Researcher: What surface does this nanobody cover on its target, the HTH cro/C1-type domain-containing protein from Blastopirellula marina?

The target sequence is: MRVRGEFLRLLREQQGWTQDQLADHAGYSDRLIRKAEAGGALHPDTIEVLADALSTETAPIFPEDLVTSPAAAVRSFVEAYRKKERQLVANFHTHLDDNVECFVAGDPEQIPFAGIWKTVDGFDSFWGSFFQLFSRPSKELYTPTVVTDGLTCIAIGQEQVELKDANQMTQSWVTIMFKFERGKIVKIDDFFDTAATAQIIREMRAKRQTPKSPET

The starting binder is: QVQLQESGGGLVQAGGSLRLTCALSERSSDIFELGWFRQPPGKEREFVASLWASNGIAHYTDSVKGRFTISRDNAENTLYLQMNSLKTEDTAVYYCAAVLIDSSGGKLTFDYWGQGTQVTVSS

This is the structural model for those sequences.
Amino acid sequence: MRVRGEFLRLLREQQGWTQDQLADHAGYSDRLIRKAEAGGALHPDTIEVLADALSTETAPIFPEDLVTSPAAAVRSFVEAYRKKERQLVANFHTHLDDNVECFVAGDPEQIPFAGIWKTVDGFDSFWGSFFQLFSRPSKELYTPTVVTDGLTCIAIGQEQVELKDANQMTQSWVTIMFKFERGKIVKIDDFFDTAATAQIIREMRAKRQTPKSPET
Amino acid sequence: QVQLQESGGGLVQAGGSLRLTCALSERSSDIFELGWFRQPPGKEREFVASLWASNGIAHYTDSVKGRFTISRDNAENTLYLQMNSLKTEDTAVYYCAAVLIDSSGGKLTFDYWGQGTQVTVSS
Repeated sequence: MRVRGEFLRLLREQQGWTQDQLADHAGYSDRLIRKAEAGGALHPDTIEVLADALSTETAPIFPEDLVTSPAAAVRSFVEAYRKKERQLVANFHTHLDDNVECFVAGDPEQIPFAGIWKTVDGFDSFWGSFFQLFSRPSKELYTPTVVTDGLTCIAIGQEQVELKDANQMTQSWVTIMFKFERGKIVKIDDFFDTAATAQIIREMRAKRQTPKSPET
Repeated sequence: QVQLQESGGGLVQAGGSLRLTCALSERSSDIFELGWFRQPPGKEREFVASLWASNGIAHYTDSVKGRFTISRDNAENTLYLQMNSLKTEDTAVYYCAAVLIDSSGGKLTFDYWGQGTQVTVSS
């Protein structure tokens, strides 16, 4: 299995250890530690020992944390979102912890899908609510930059959505933060221009609350 | 296709209460919003209350806020309007209505309406 060598180095440096000191704590050679930090392939038993050696009481490290790429998982999300839209969770659910929590920014009184969605089923329901209201008129626009810091991965890019029935569009930066534990996503925070989103929803509601003849 | 049927209207004295019920004829995962409208004598139909299907958050016109409560029973596919502290100006035919999401290019408008139920508030 290939190790996240830069993350391994980060953890070692946070302990204040040299490569020799990590080798001593784990019971391995300096050469094995250098191979691991260069992104080399290691036996699963070796990865388990390294995770244990790098764990602290306040910051446990699991074998999956050392081998699972957060960026690869988030790029899989981006592809599933772009290609499958409402159905994205069917192609993505294996990346999610069973008890994942998704926070969607905004005021629930103004934005019907804002708030907290719990579990894989809750995350799927959020996308049901979102795609019931919005479509994506510019399918190729959302190509976010993906940035990883340890067990946190952020996708940031522009997306354009169109409110069904109203022919009203908004385009804004979308920032989605993914937190990982044991190789799974445990938390998702979704931020966007909530003021613009609330405004177009409010305008749609104002138009719909006056009954209309079939011709208007 | 959804059908809506109101009940619970009638004659009530000012300060009294009524509970309106709206039965929906079929389950639909495509409901976006449910609402109540009313048509006072000689006036156009006006908005009373609505709720989001996704989170149950309610919205009210100013004149009924604090007196009326909209709610939904998903298991029985039923929408309610609890009307308290009724005033003579609440006299109207009350309609329930729905916004459905139509994936074939439809509209997010209140296109589905009940037949209406009369509410008369006497002084």

Modeller: It covers a proline-containing loop, neighbouring hydrophobic side chains and a helix bearing arginines. All structures and outcomes here are computed rather than measured. Numbering runs sequentially along each chain, without an antibody scheme.

The binder's CDR2 lies along the target loop from P108 to P112. Binder F32 and L108 meet target L133 and M204, while binder E33 and F110 engage target R208.

Researcher: Is the binder edit I57M tolerated without loss of affinity?

Modeller: Yes, predicted affinity is about unchanged. In CDR2, methionine rests against target P108 and E109 just as isoleucine does, so either hydrophobic chain seems adequate. The starting design remains the incumbent, the best so far, on which the next step builds.

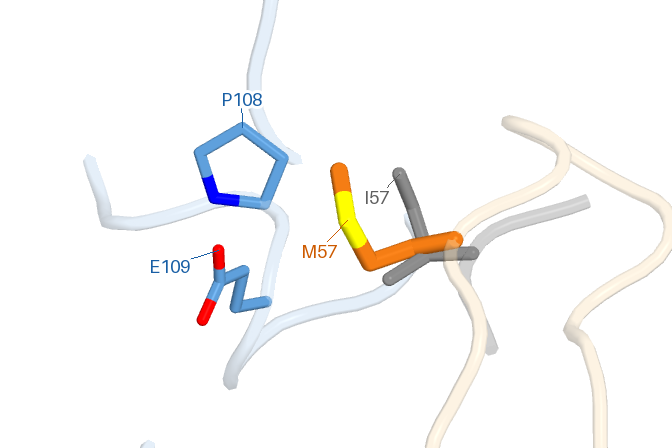
I57M beside target P108 and E109, with the old side chain gray, the new one orange and target residues blue. These views use one predicted model apiece and draw its polar contacts as dashes; the description keeps to bonds found in a majority of the models.

Researcher: I'm deciding whether to order F110D. Does it bind better or worse than the incumbent?

Modeller: Far worse; predicted binding drops sharply. F110 in CDR3 lies against target R208, and with aspartate the binder cannot be placed reliably. An acid might seem a natural partner for arginine, but the aromatic face probably matters more here.

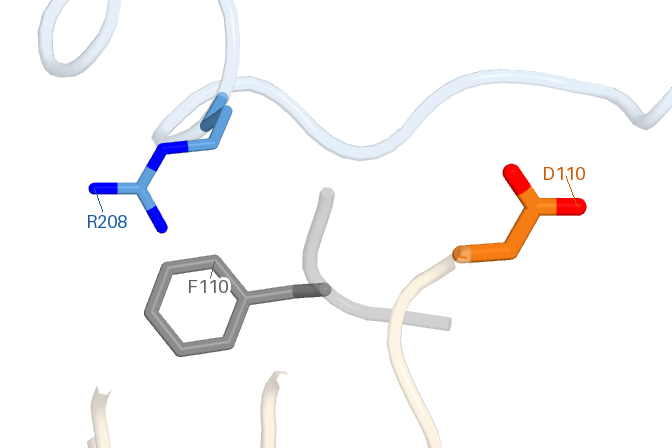
F110D laid onto the earlier design's pose, beside target R208.

Researcher: Should I prioritize S54F+F110M?

Modeller: No, predicted binding falls steeply. The edits remove the CDR2 hydroxyl at a position that hydrogen-bonds to the target's P112 backbone, along with the ring against target R208. No dependable pose emerges, and neither edit can be blamed separately.

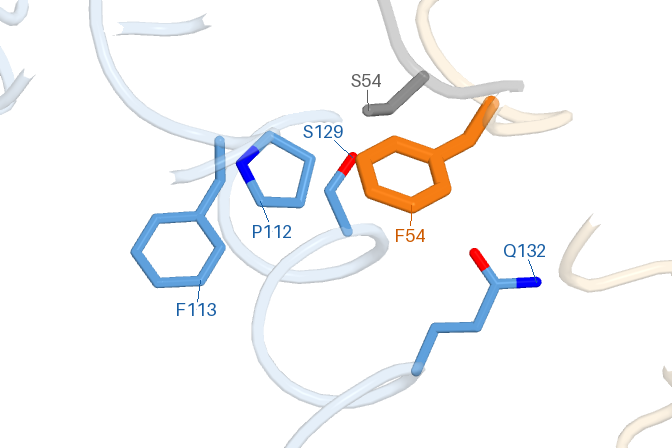
S54F among target P112, F113, S129 and Q132.

Researcher: What's the likely effect of S50F?

Modeller: Likely a large loss in binding. S50 in CDR2 only grazes target Q209, and the variant's placement is uncertain. There may be too little room for a ring.

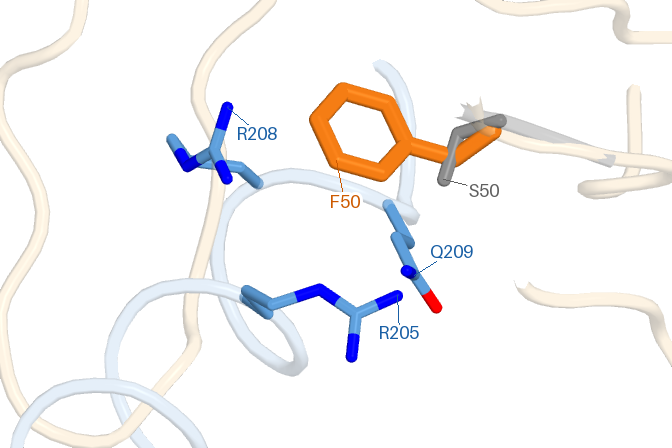
S50F laid onto the earlier design's pose, near target R205, R208 and Q209.

Researcher: Where does S54E stand relative to the incumbent?

Modeller: Far behind in predicted binding. Glutamate reaches target W117 and hydrogen-bonds to S129, but gives up serine's bond to the P112 backbone. The new contacts apparently cannot repay that loss, or the cost of confining a longer, charged chain.

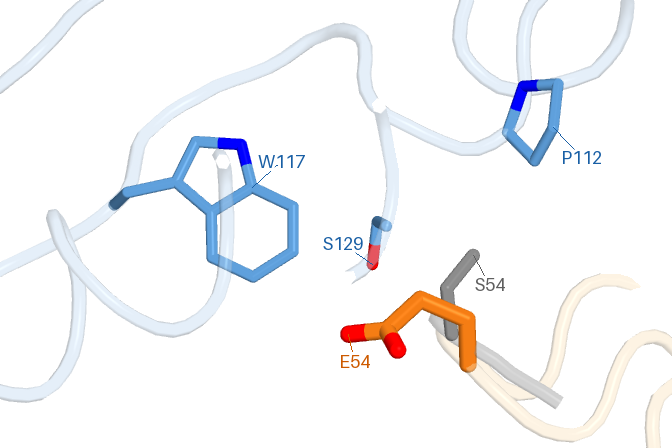
S54E with target P112, W117 and S129.

Researcher: Is L108G tolerated without loss of affinity?

Modeller: Yes, and predicted affinity even improves, making this the incumbent. Leucine in CDR3 touches target L133, D165 and M204, with backbone hydrogen bonds to D165 and R208. Glycine retains only the R208 bond.

Elsewhere, binder F32 trades target R208 for S129 and Q132, and binder S54 gains W117, though W52 and N55 lose some contact. Removing the leucine may let the loops settle more favorably.

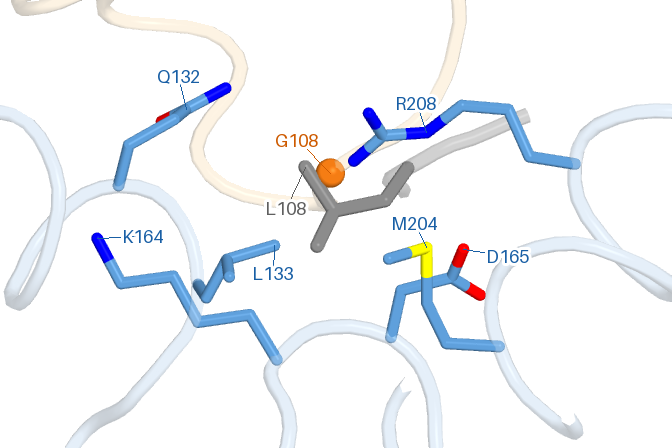
L108G amid target Q132, L133, D165, M204 and R208.

Researcher: Before I order W52F+T109D, does it bind better or worse than the incumbent?

Modeller: Far worse by prediction, with no trustworthy pose. W52 in CDR2 spans target E109, Q110, P112 and I201, whereas T109 in CDR3 just brushes D165 and R208. A smaller ring might fail to bridge loop and helix, but the added charge could also be responsible.

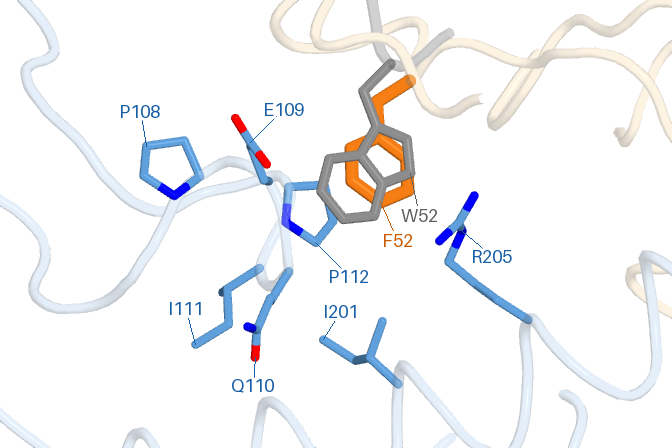
W52F with target P108 through P112, I201 and R205.

Researcher: Should N55S+G108L be a priority?

Modeller: No, computed binding falls a long way. N55 in CDR2 hydrogen-bonds to the target's P108 backbone, which serine may be too short to reach, and G108L undoes the earlier gain. Without a reliable structure, their separate roles are unclear.

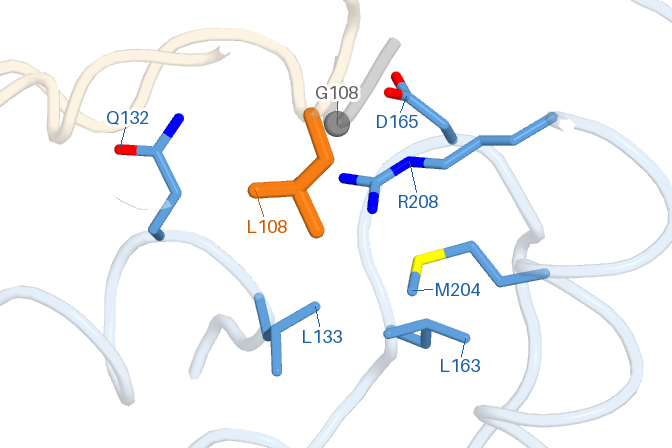
G108L near target L133, L163, D165, M204 and R208.

Researcher: What's the likely effect of F32W+T109D?

Modeller: A large predicted loss. In CDR1, tryptophan keeps phenylalanine's contacts with target P112, Q132 and L133 but drops S129. Binder D109 gains a salt bridge to target K212, yet binder S54 loses its P112 bond and W117 contact, and I101 leaves target G128. T109D appears in both this pair and an earlier losing one, but neither isolates it.

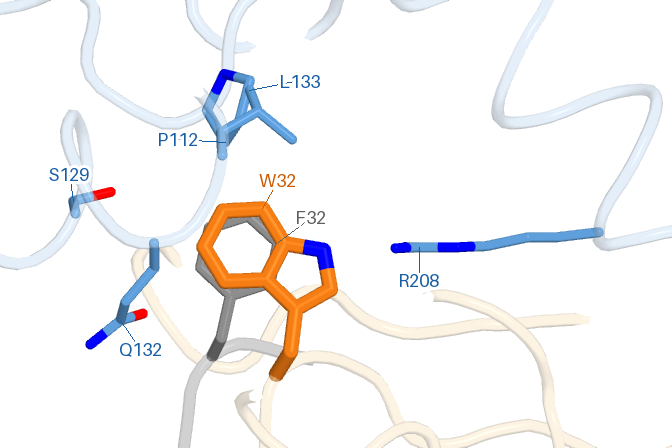
F32W among target P112, S129, Q132, L133 and R208.

Researcher: Where does E33D stand against the incumbent?

Modeller: Behind it in modelled binding. Both acids form a salt bridge from CDR1 to target R208, but aspartate is shorter and may pull the loop over to reach it. Consistent with that, the backbones of binder D30 and I31 now bond to target Q132, while contacts with target W117, G128 and S129 are lost.

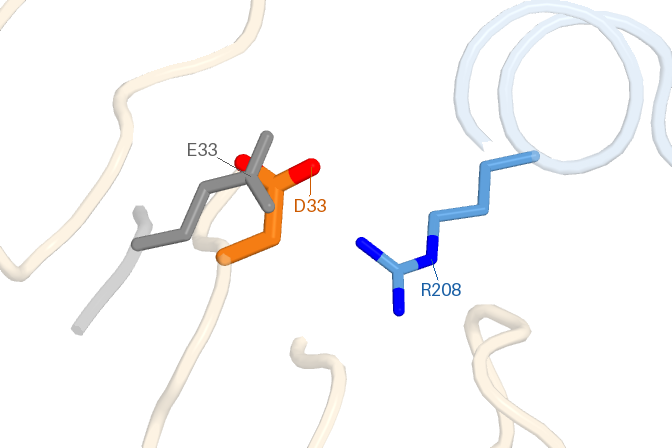
E33D beside target R208.

Researcher: Is V99I tolerated without loss of affinity?

Modeller: Yes, predicted affinity improves, and V99I joins L108G in the incumbent. Valine in CDR3 touches target Q132 and R208, isoleucine only Q132. Binder F47 switches from target Q209 to R208, W52 regains target R205, and G108 loses its R208 bond. The extra carbon may adjust the packing nearby, though the contacts offer no clear explanation.

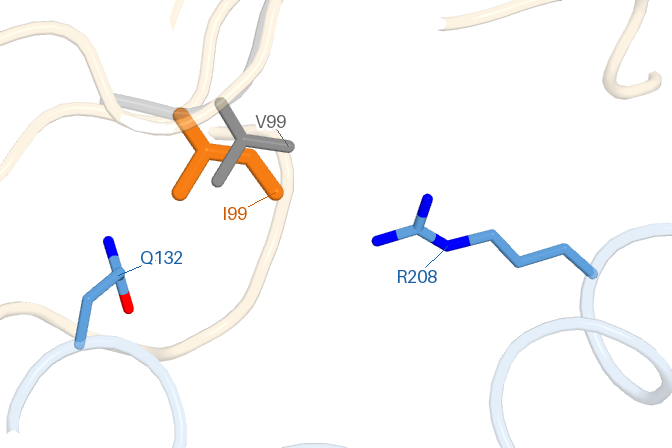
V99I with target Q132 and R208.

Researcher: I'm considering ordering I57Y. Does it bind better or worse?

Modeller: Neither; predicted binding is about the same, so the incumbent stays. Isoleucine here touches target E109. Tyrosine adds P108, and binder H59 bonds to the E109 backbone, without evident benefit. This position seems permissive.

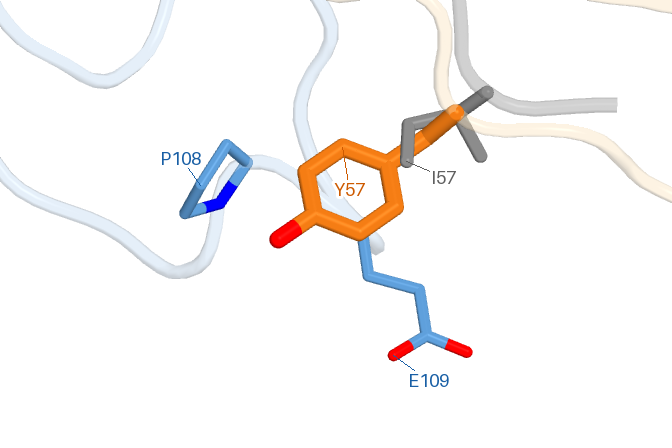
I57Y beside target P108 and E109.

Researcher: Should I prioritize S50W?

Modeller: No, expected binding falls sharply. Serine hardly reaches target R208, while tryptophan presses against R205 and the binder shifts. Binder F32, W52 and S54 lose target S129, Q110 and W117, respectively. Together with S50F, this suggests that bulk here unseats the binder.

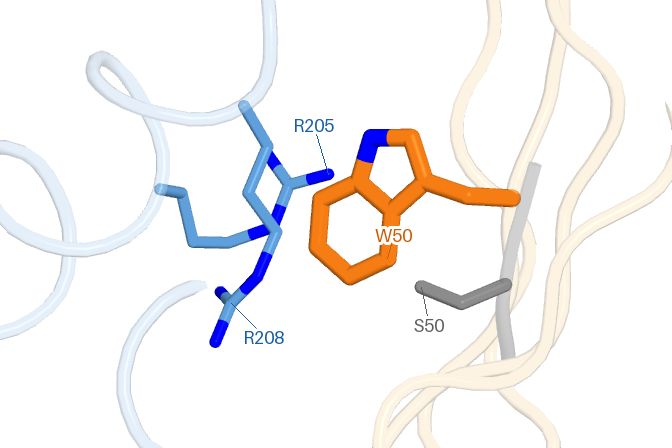
S50W near target R205 and R208.

Researcher: What's the likely effect of S54D+G106R?

Modeller: A large predicted loss, with the binder's placement unresolved. S54 bonds to the target's P112 backbone and touches W117, while the backbone of G106 in CDR3 bonds to target K164. S54E makes another acid suspect, but arginine could also disturb a turn that relies on glycine's flexibility.

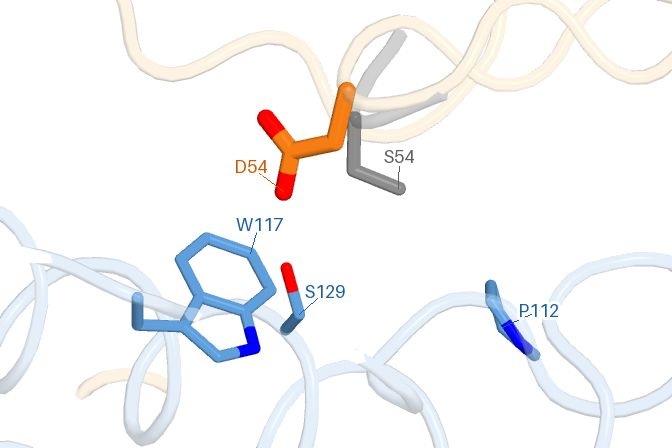
S54D laid onto the earlier design's pose, with target P112, W117 and S129.

Researcher: Where does G108L alone stand relative to the incumbent?

Modeller: Behind it in predicted binding. Glycine makes only glancing contact, whereas leucine nestles against target L133, L163, K164 and M204 and restores backbone bonds to D165 and R208. The richer contacts may come at the price of a strained CDR3.

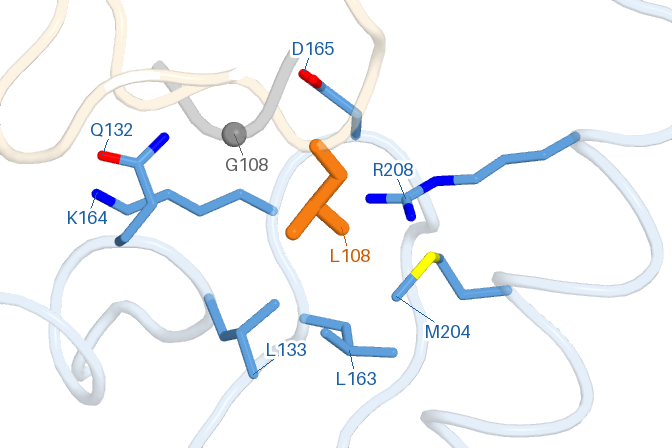
G108L amid target L133, L163, K164, D165, M204 and R208.

Researcher: Is N55V tolerated without loss of affinity?

Modeller: No, predicted affinity drops. Valine sits against target P108 and P112, but its side chain cannot make asparagine's hydrogen bond to the P108 backbone. This stretch of loop apparently prefers a polar partner.

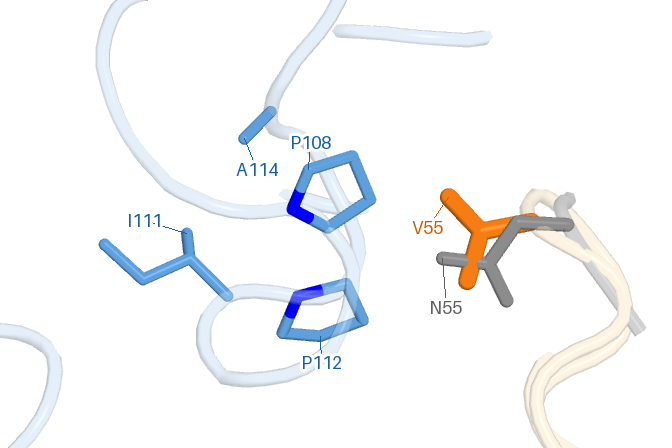
N55V with target P108, I111, P112 and A114.

Researcher: If I order G105K+K107A, should I expect better or worse binding?

Modeller: Better; predicted binding improves, and both CDR3 edits enter the incumbent. K107 only skims target Q132 and K164, while alanine tucks against L133, L163 and K164 and bonds to K164 backbone to backbone. Binder S103 also gains a backbone bond to K164, and position 105 stays peripheral. Alanine may suit this hydrophobic patch better than a long, charged chain, but the step cannot assign credit to either edit.

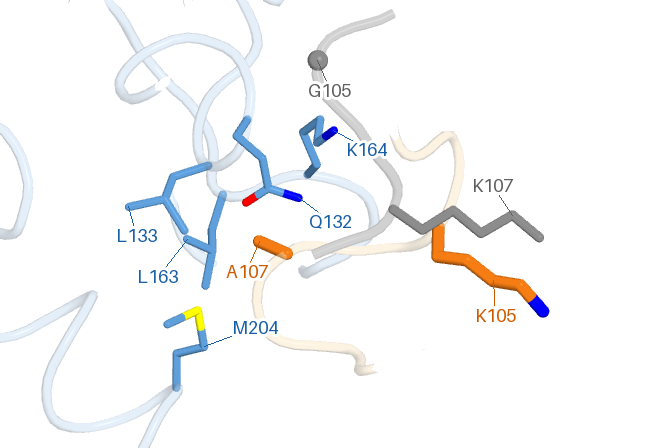
G105K+K107A with the old binder laid onto the new pose, near target Q132, L133, L163, K164 and M204.

Researcher: Which design is best overall?

Modeller: The one carrying V99I+G105K+K107A+L108G, all in CDR3. It is predicted to bind far better than the start, and its interface is modelled with confidence.

Its sequence is: QVQLQESGGGLVQAGGSLRLTCALSERSSDIFELGWFRQPPGKEREFVASLWASNGIAHYTDSVKGRFTISRDNAENTLYLQMNSLKTEDTAVYYCAAILIDSSKGAGTFDYWGQGTQVTVSS

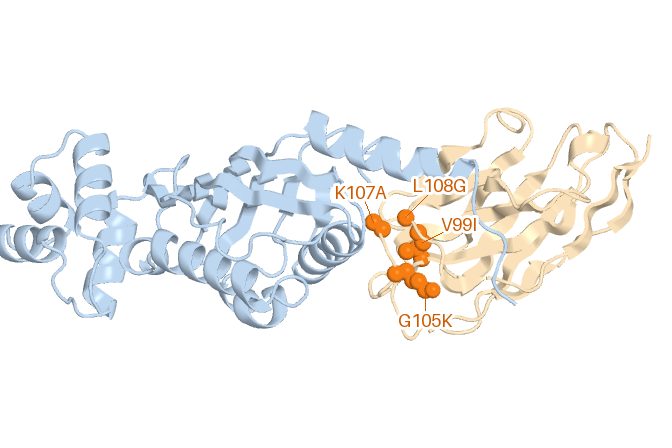
The final complex, with the target pale blue, the binder pale orange and side chains that differ from the start as orange spheres.

Researcher: What does this target want from a binder?

Modeller: Along the target's P108 to P112 loop, the predictions favor small polar side chains that bond to backbone, namely binder S54 and N55. The best design also keeps aromatic F32 and W52 against P112, although their replacements appear only in paired edits. At target R208, the predictions favor the reach of binder E33 and the ring of F110.

In CDR3 they favor isoleucine at 99 beside target Q132, glycine at 108, and alanine at 107, accompanied by K105, with the alanine against target L133 and L163. Binder position 57 accepts isoleucine, methionine or tyrosine.

They argue against aromatic bulk at 50, acids at 54 or 110, a shorter acid at 33, valine at 55 and leucine at 108, even where such an edit adds contacts.